# Designing a minibinder against a PAS fold-4 domain

The target is a PAS fold-4 domain-containing protein from Rhodospirillales.

Target sequence: MQFFWKVPVNRFRPRHDAGPSRPTIAVTLAESEATEACRRLLAHIRTLSPGGPARKDRIRPYELPGDLLPHICLLDVLPGDRYRFRLFGTALVDAYGGDATGRMLSEIETGESLEHAHDVCRQVVVSRQPVLTRISFETGLGPIVYDRVVLPLVDAEGEVHWLMALIRIIEGAERHSLLAGLGERLLAVG

Starting binder sequence: GKLTITSPTDYDDPDIYEAFREAAELVPNTDEDFELTFEDDDTEEEVLEKLREAYVQAFEIIWNRD

Here is the predicted structure of the unmutated complex.
């Protein structure tokens, strides 16, 4: 018997608070303070490009730590300080309730969260250095805490054209789903 | 693009059918179509490895897109 899948509906339905500005705490981290997932990604990237931004064309996804892939985004850096998701990790699709691939950062974030995310992206482009952030906020199910690393990727001419981001929730409620559980099992070191 | 799963086994058990449908959603969307074939004697580990291979291939296609 064959299963035939139609193209999945790619939609993004963010769960933003409808009330007053959500209190989000964002703290820049030293690398030693970040969760192991962020440190492992940075360590791998440094092996490819010690002393500067890695070239995007030298990154081979099958050589990345496999358990990180569902948590990775790739963003295009566009003229006018704009950012567009080229790749949106499937664990992030599950966590946000939608696939942001092809959408602008400004389409999926609003308010203070957008200003912060945008500022981090700009900082990474200008400094050519990674930025690690611990982000926490309250929900009706308790606090959520996640670590986010954003790092620059360059073309052959050395221009920053992409940003690579990794997001790992380290405390709080996650949606339990077969998709999230399979992603962790599927890509864990075997 | 779409991921097509081919299995020689009829799925009367809705939990098994839902598990395969959800596993296909792990694979990132690409412009290219993929086919996966699960054999009657595939173990759970073999099914997961096939899905892992499909996931990495799809990720690489999107990563390298111009």
């Amino acid at each position: 018997m064959q299963f035939f899948w139609k193209v999945p509906v790619n939609r993004f339905r963010p769960r933003h608070d409808a009330g007053p500005s959500r209190p989000t705490i964002a703290v820049t981290l030293a690398e030693s303070e970040a969760t192991e997932a962020c440190r492992r990604l940075l360590a791998h990237i440094r092996t490819l490009s010690p002393g500067g931004p890695a070239r995007k064309d030298r990154i081979r996804p099958y050589e990345l730590p496999g358990d990180l892939l569902p948590h990775i985004c790739l963003l295009d850096v566009l003229p006018g300080d704009r950012y567009r998701f080229r790749l949106f990790g499937t664990a992030l699709v599950d966590a946000y309730g939608g696939d942001a691939t092809g959408r602008m950062l400004s389409e999926i974030e609003t308010g203070e969260s957008l200003e912060h995310a945008h500022d981090v992206c700009r900082q990474v482009v200008v400094s050519r250095q990674p930025v690690l952030t611990r982000i926490s906020f309250e929900t009706g199910l308790g606090p959520i805490v996640y670590d986010r690393v954003v790092l620059p990727l360059v073309d052959a001419e050395g221009e920053v054209h992409w940003l690579m981001a990794l997001i790992r929730i380290i405390e709080g409620a996650e949606r339990h789903s077969l998709l999230a559980g399979l992603g962790e099992r599927l890509l864990a070191v075997g | 693009g779409k991921l097509t799963i081919t299995s020689p086994t009829d799925y009367d058990d809705p939990d098994i059918y839902e598990a395969f449908r959800e596993a296909a959603e792990l694979v990132p969307n690409t412009d290219e179509d993929f086919e996966l074939t699960f054999e009657d004697d595939d173990t759970e580990e073999e099914v997961l490895e096939k899905l892992r291979e499909a996931y990495v291939q799809a990720f690489e296609i999107i990563w390298n897109r111009d």

All structures and outcomes here are computed predictions, and none has been tested experimentally.

## 1. I62W

I62, on the binder's second helix, rests against target L87. Swapping it for tryptophan is predicted to be deleterious, so the starting design stays. The mutant cannot be placed reliably on the target, perhaps because the indole is too bulky for this site.

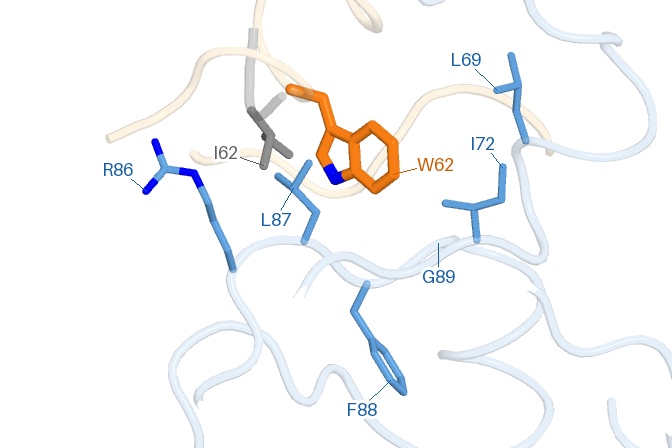
I62W, with the old side chain gray, the new one orange, and target residues including R86 and L87 blue. The close-ups each come from a single predicted structure, whose polar contacts are dashed; the description keeps to bonds found in a majority of the models.

## 2. E44Q/F59I

On the same helix, E44 makes no lasting target contact, while F59 nestles among target P61, L69, I72 and L87. The pair of swaps is predicted to be neutral and is not kept. Binder I59 reaches only P61 and L87, but the binder moves and its R21 forms a salt bridge with target D94. Gains may offset losses.

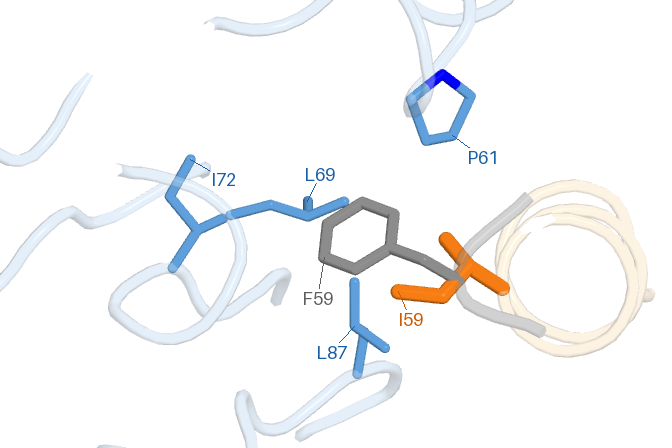
F59I beside target P61, L69, I72 and L87.

## 3. I5V

I5, on the binder's first strand, touches target F3 and W5. With valine, predicted affinity is about the same, and the starting design stays. The shorter side chain loses these contacts as the binder repositions, suggesting that they contribute little.

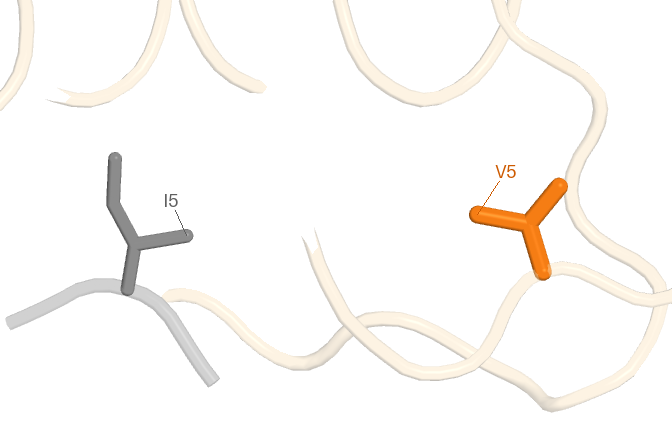
I5V, with the old binder laid onto the new pose and no target residue near enough to draw.

## 4. R52K

Binder R52, on the second helix, lies against target L186. The swap to lysine is predicted to be neutral and is set aside. Lysine also meets L186, probably because either side chain offers a long aliphatic stem to the leucine.

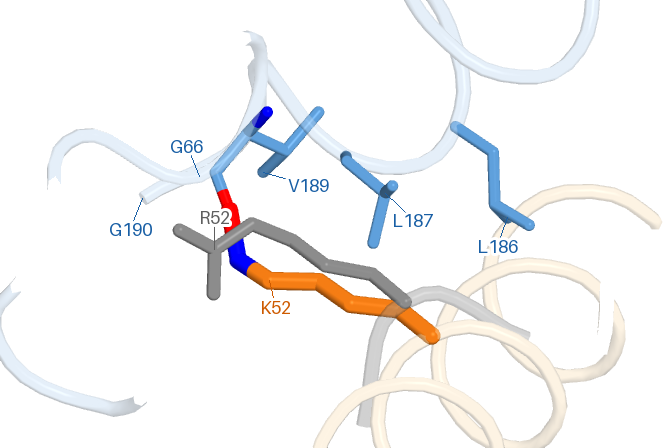
R52K near target L186, L187 and V189.

## 5. A23N

A23, on the binder's first helix, only grazes target L182. Asparagine leaves predicted affinity essentially unchanged and is not adopted. It sits more firmly against L182, and binder L26 reaches target T90, but these additions bring no evident benefit.

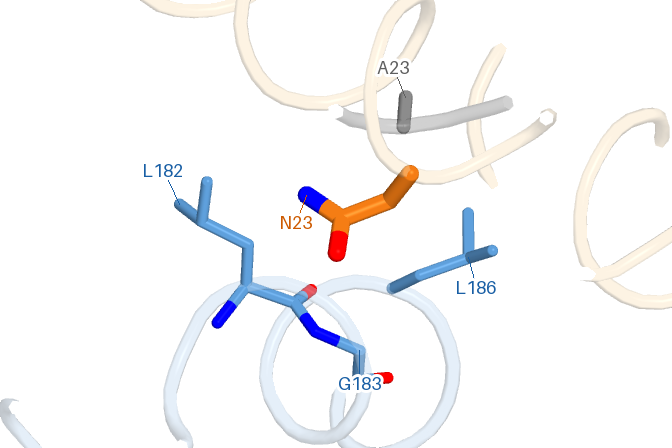
A23N with target L182, G183 and L186.

## 6. F59L/W63D

Binder F59 contacts target P61, L69, I72 and L87. One turn along, W63 lies among target K56, I59, P61, L74, L153 and M164, with a backbone hydrogen bond to K56. Predicted affinity falls sharply, and the mutant is discarded.

No dependable binding arrangement emerges. Putting a small, charged aspartate into a mostly hydrophobic pocket is a likely cause, although the two swaps are not tested separately.

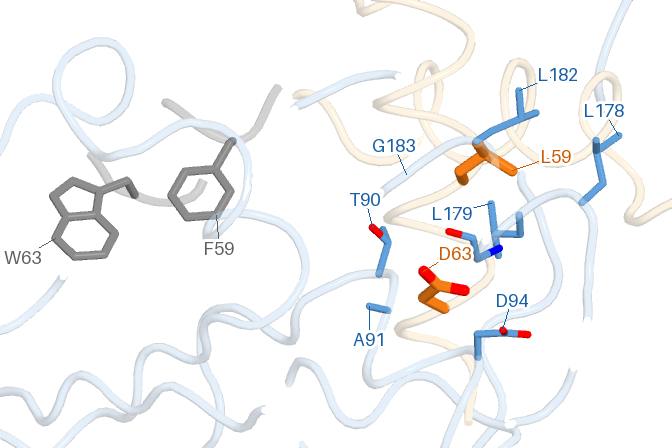
F59L/W63D laid onto the earlier design's pose, with target residues including T90, D94 and L182.

## 7. S7Y/A19Y

Binder S7 occupies a loop without persistent target contact, and A19, on the first helix, just brushes target L178. Together the swaps are predicted to be neutral, and neither is kept. Y7 remains unengaged, while Y19 meets target L182 and hydrogen-bonds to target R185. Again, extra contact near the target's C-terminus seems to count for little.

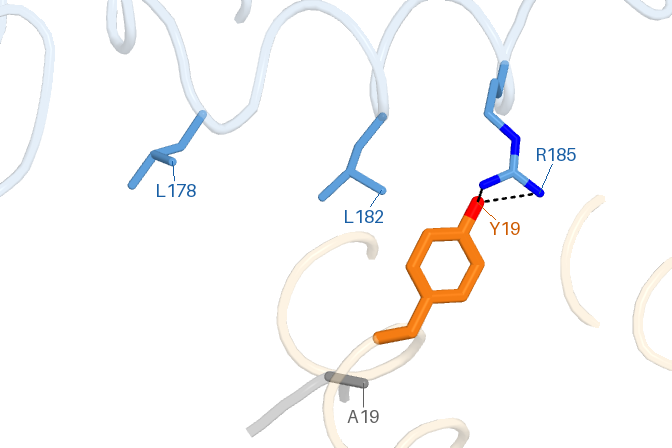
A19Y beside target L178, L182 and R185.

## 8. R65W

R65, in the binder's terminal loop, makes a backbone hydrogen bond to target R86. With tryptophan, predicted affinity rises greatly, and this mutant becomes the best design so far.

The backbone bond survives, and the binder settles so that its R21 pairs with target D94 and its E22 touches target T90. Removing a positive charge near R86 may help. The contacts alone do not explain the gain, since those of R21 and E22 also appear in the neutral E44Q/F59I mutant.

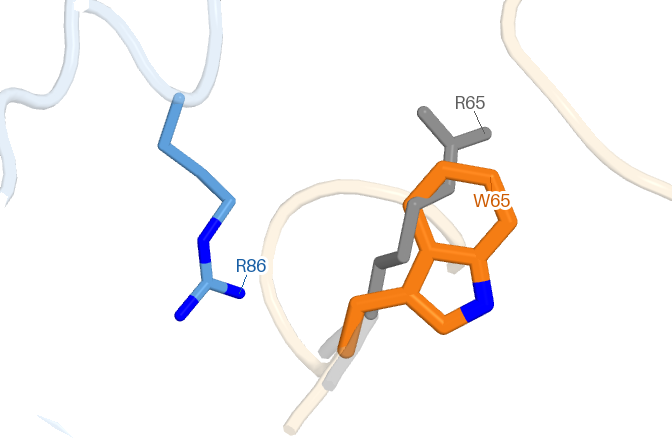
R65W next to target R86.

## 9. E22K/F59M

In the binder carrying R65W, E22 hydrogen-bonds to target T90 and lies near target D94, while F59 still meets target P61, L69, I72 and L87. The modelled interface deteriorates severely, and both swaps are dropped.

The mutant has no reliable placement. Flexible methionine may fill the hydrophobic patch poorly, or lysine may upset the fit at T90; their effects cannot be separated.

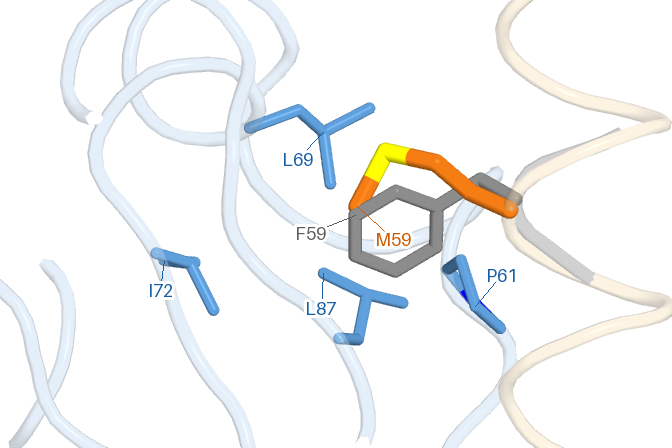
F59M among target P61, L69, I72 and L87.

## 10. I16P

I16 belongs to the binder's first helix and has no regular contact with the target. Proline is predicted to be strongly deleterious and is rejected. The complex can no longer be modelled with confidence. Proline lacks the backbone amide hydrogen used in helical bonding, so it probably disturbs the binder's own fold.

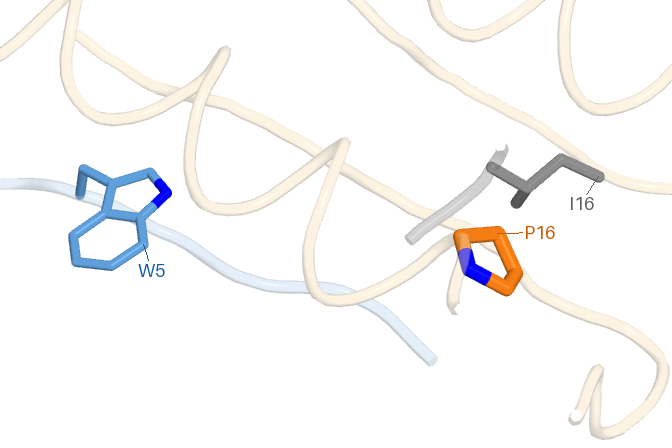
I16P with target W5.

## 11. V56R

Binder V56, on the second helix, touches target Y62 and L69. Predicted affinity falls with arginine, so valine stays. The binder adjusts its position, but arginine has the same neighbours, so the contacts offer no clear explanation. A long, charged side chain may suit this largely nonpolar surface less well.

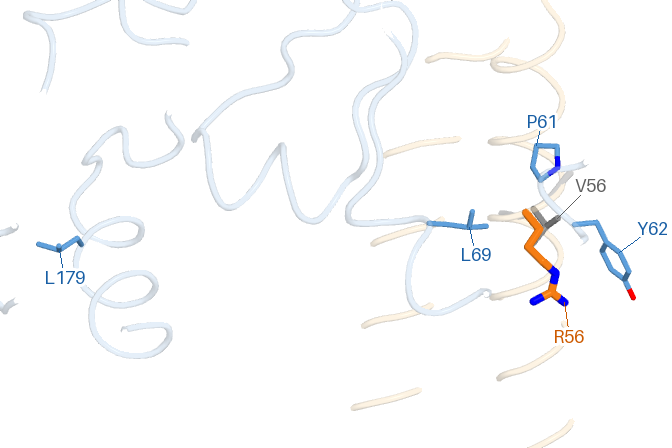
V56R near target P61, Y62 and L69.

## 12. N29D

N29, on the binder's first helix, hydrogen-bonds to target D99. The swap to aspartate causes a large fall in predicted affinity and is not retained. That bond disappears, as does the salt bridge from binder R21 to target D94. Although similar in shape to asparagine, aspartate lacks its amide donor and probably repels D99.

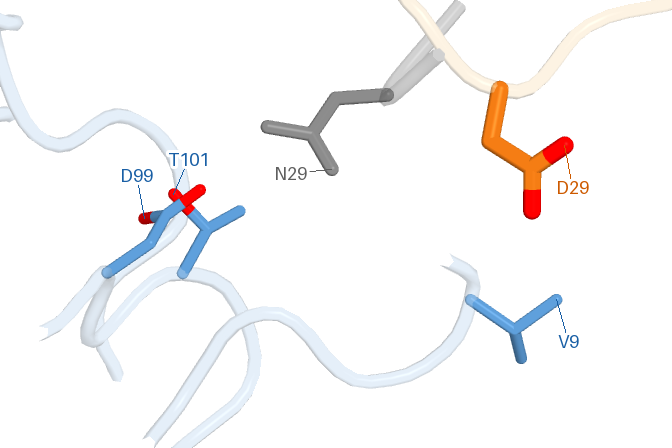
N29D beside target V9, D99 and T101.

## 13. E22N/E60S

Binder E22 hydrogen-bonds to target T90, close to the like charge of target D94, and E60, on the binder's second helix, leans on target P61. The combination is predicted to be beneficial and joins R65W in the best design so far.

N22 preserves the bond to T90, and S60 still touches P61. Position 22 is now uncharged, and binder E18 no longer sits close to D94. Reduced repulsion is a plausible reason, though neither swap can be credited alone.

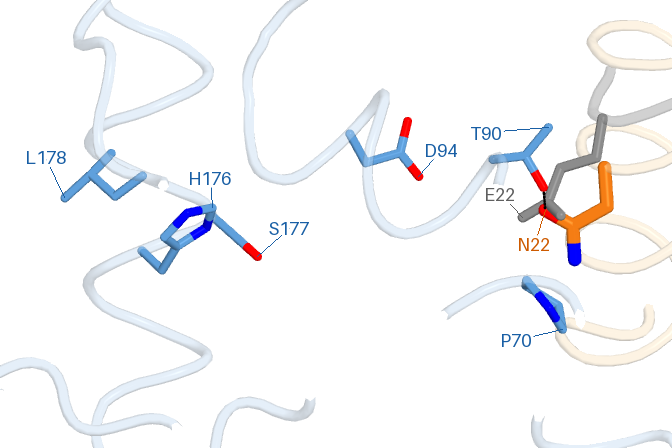
E22N with target residues including P70, T90 and D94.

## 14. Y55I

Y55, on the binder's second helix, lies against target L69, P70 and T90 and hydrogen-bonds to T90, including its backbone. With isoleucine the modelled interface deteriorates greatly, so tyrosine stays. I55 holds no lasting target contact, presumably because it has neither the ring's reach nor its hydroxyl.

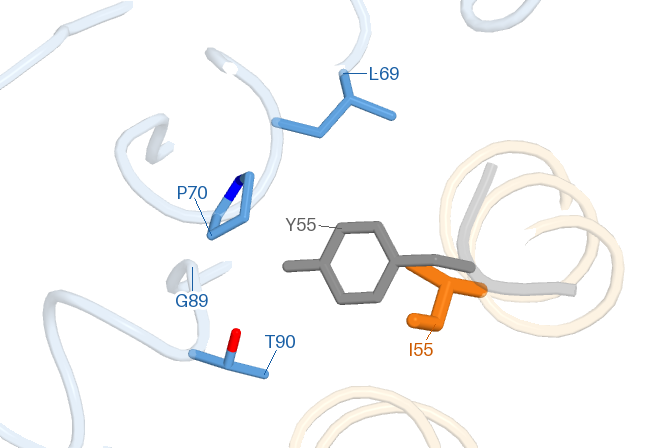
Y55I near target L69, P70 and T90.

## 15. E25I

E25, on the binder's first helix, places its negative charge near target D94. The modelled interface improves with isoleucine, and the swap is added to the best design so far.

I25 fits against target T90 and V93, and binder N22 now reaches target P70. Trading repulsion for nonpolar contact appears to outweigh the loss of binder Y55's bond to the T90 backbone and of binder W63's contact with target L87.

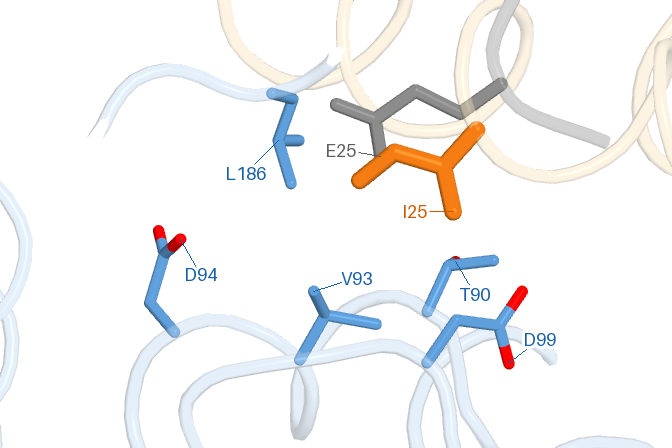
E25I beside target T90, V93 and D94.

## 16. R21K/A24K

On the binder's first helix, R21 forms the salt bridge with target D94, while A24 has no consistent partner on the target. Predicted affinity falls steeply, and the swaps are discarded.

Neither lysine engages the target, and binder N22 and N29 lose their hydrogen bonds to target T90 and D99. Arginine's guanidinium group may hold this helix in place better than lysine's amine, but A24K could also be responsible.

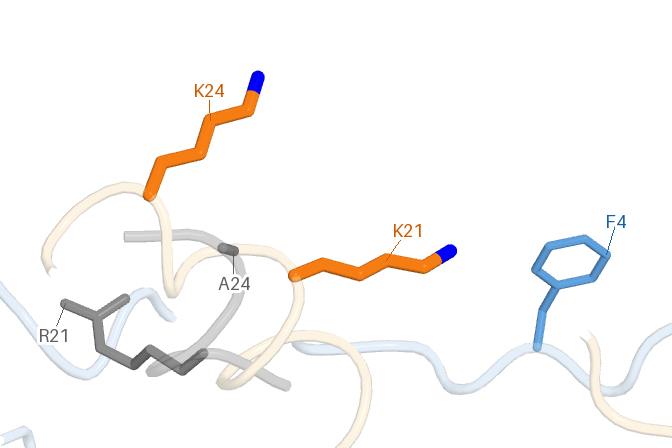
R21K/A24K, with the old binder laid onto the new pose and target F4 drawn.

## The final design and what the target wants

The best design overall carries E22N/E25I/E60S/R65W. Its interface is modelled with confidence, and its predicted affinity is far above that of the starting design.

Final binder sequence: GKLTITSPTDYDDPDIYEAFRNAAILVPNTDEDFELTFEDDDTEEEVLEKLREAYVQAFSIIWNWD

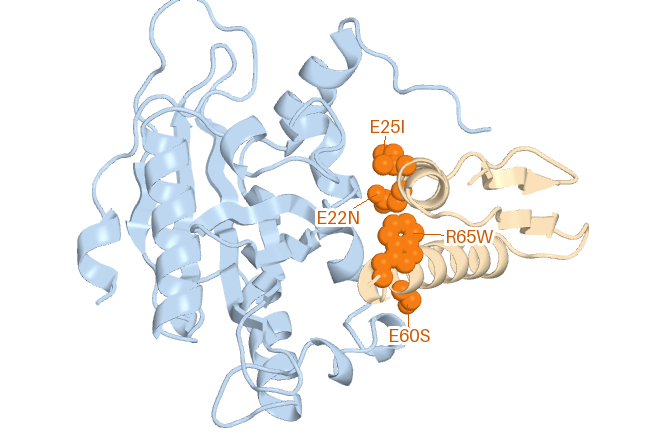
The final complex, with the target pale blue, the binder pale orange and the side chains that differ from the start as orange spheres.

On the binder's second helix, the predictions favor a hydrophobic face. W63 fills the pocket lined by target I59, L74, L153 and M164, and F59 covers the neighbouring patch, although isoleucine there is tolerated alongside E44Q. Position 55 favors tyrosine, which reaches and hydrogen-bonds to target T90. Modest aliphatic side chains suit positions 56 and 62, and in the following loop tryptophan is much preferred to arginine at 65.

The binder's first helix faces target T90, V93, D94 and D99. Here the predictions favor arginine at 21 for the salt bridge, a nonpolar side chain at 25, and uncharged hydrogen-bonding asparagines at 22 and 29, with N22 tested only together with S60.

The predictions argue against acidic side chains near target D94 and D99, proline at binder position 16, arginine at 56, tryptophan at 62 and, probably, a charge at 63. Added contacts near the target's C-terminus bring little expected benefit.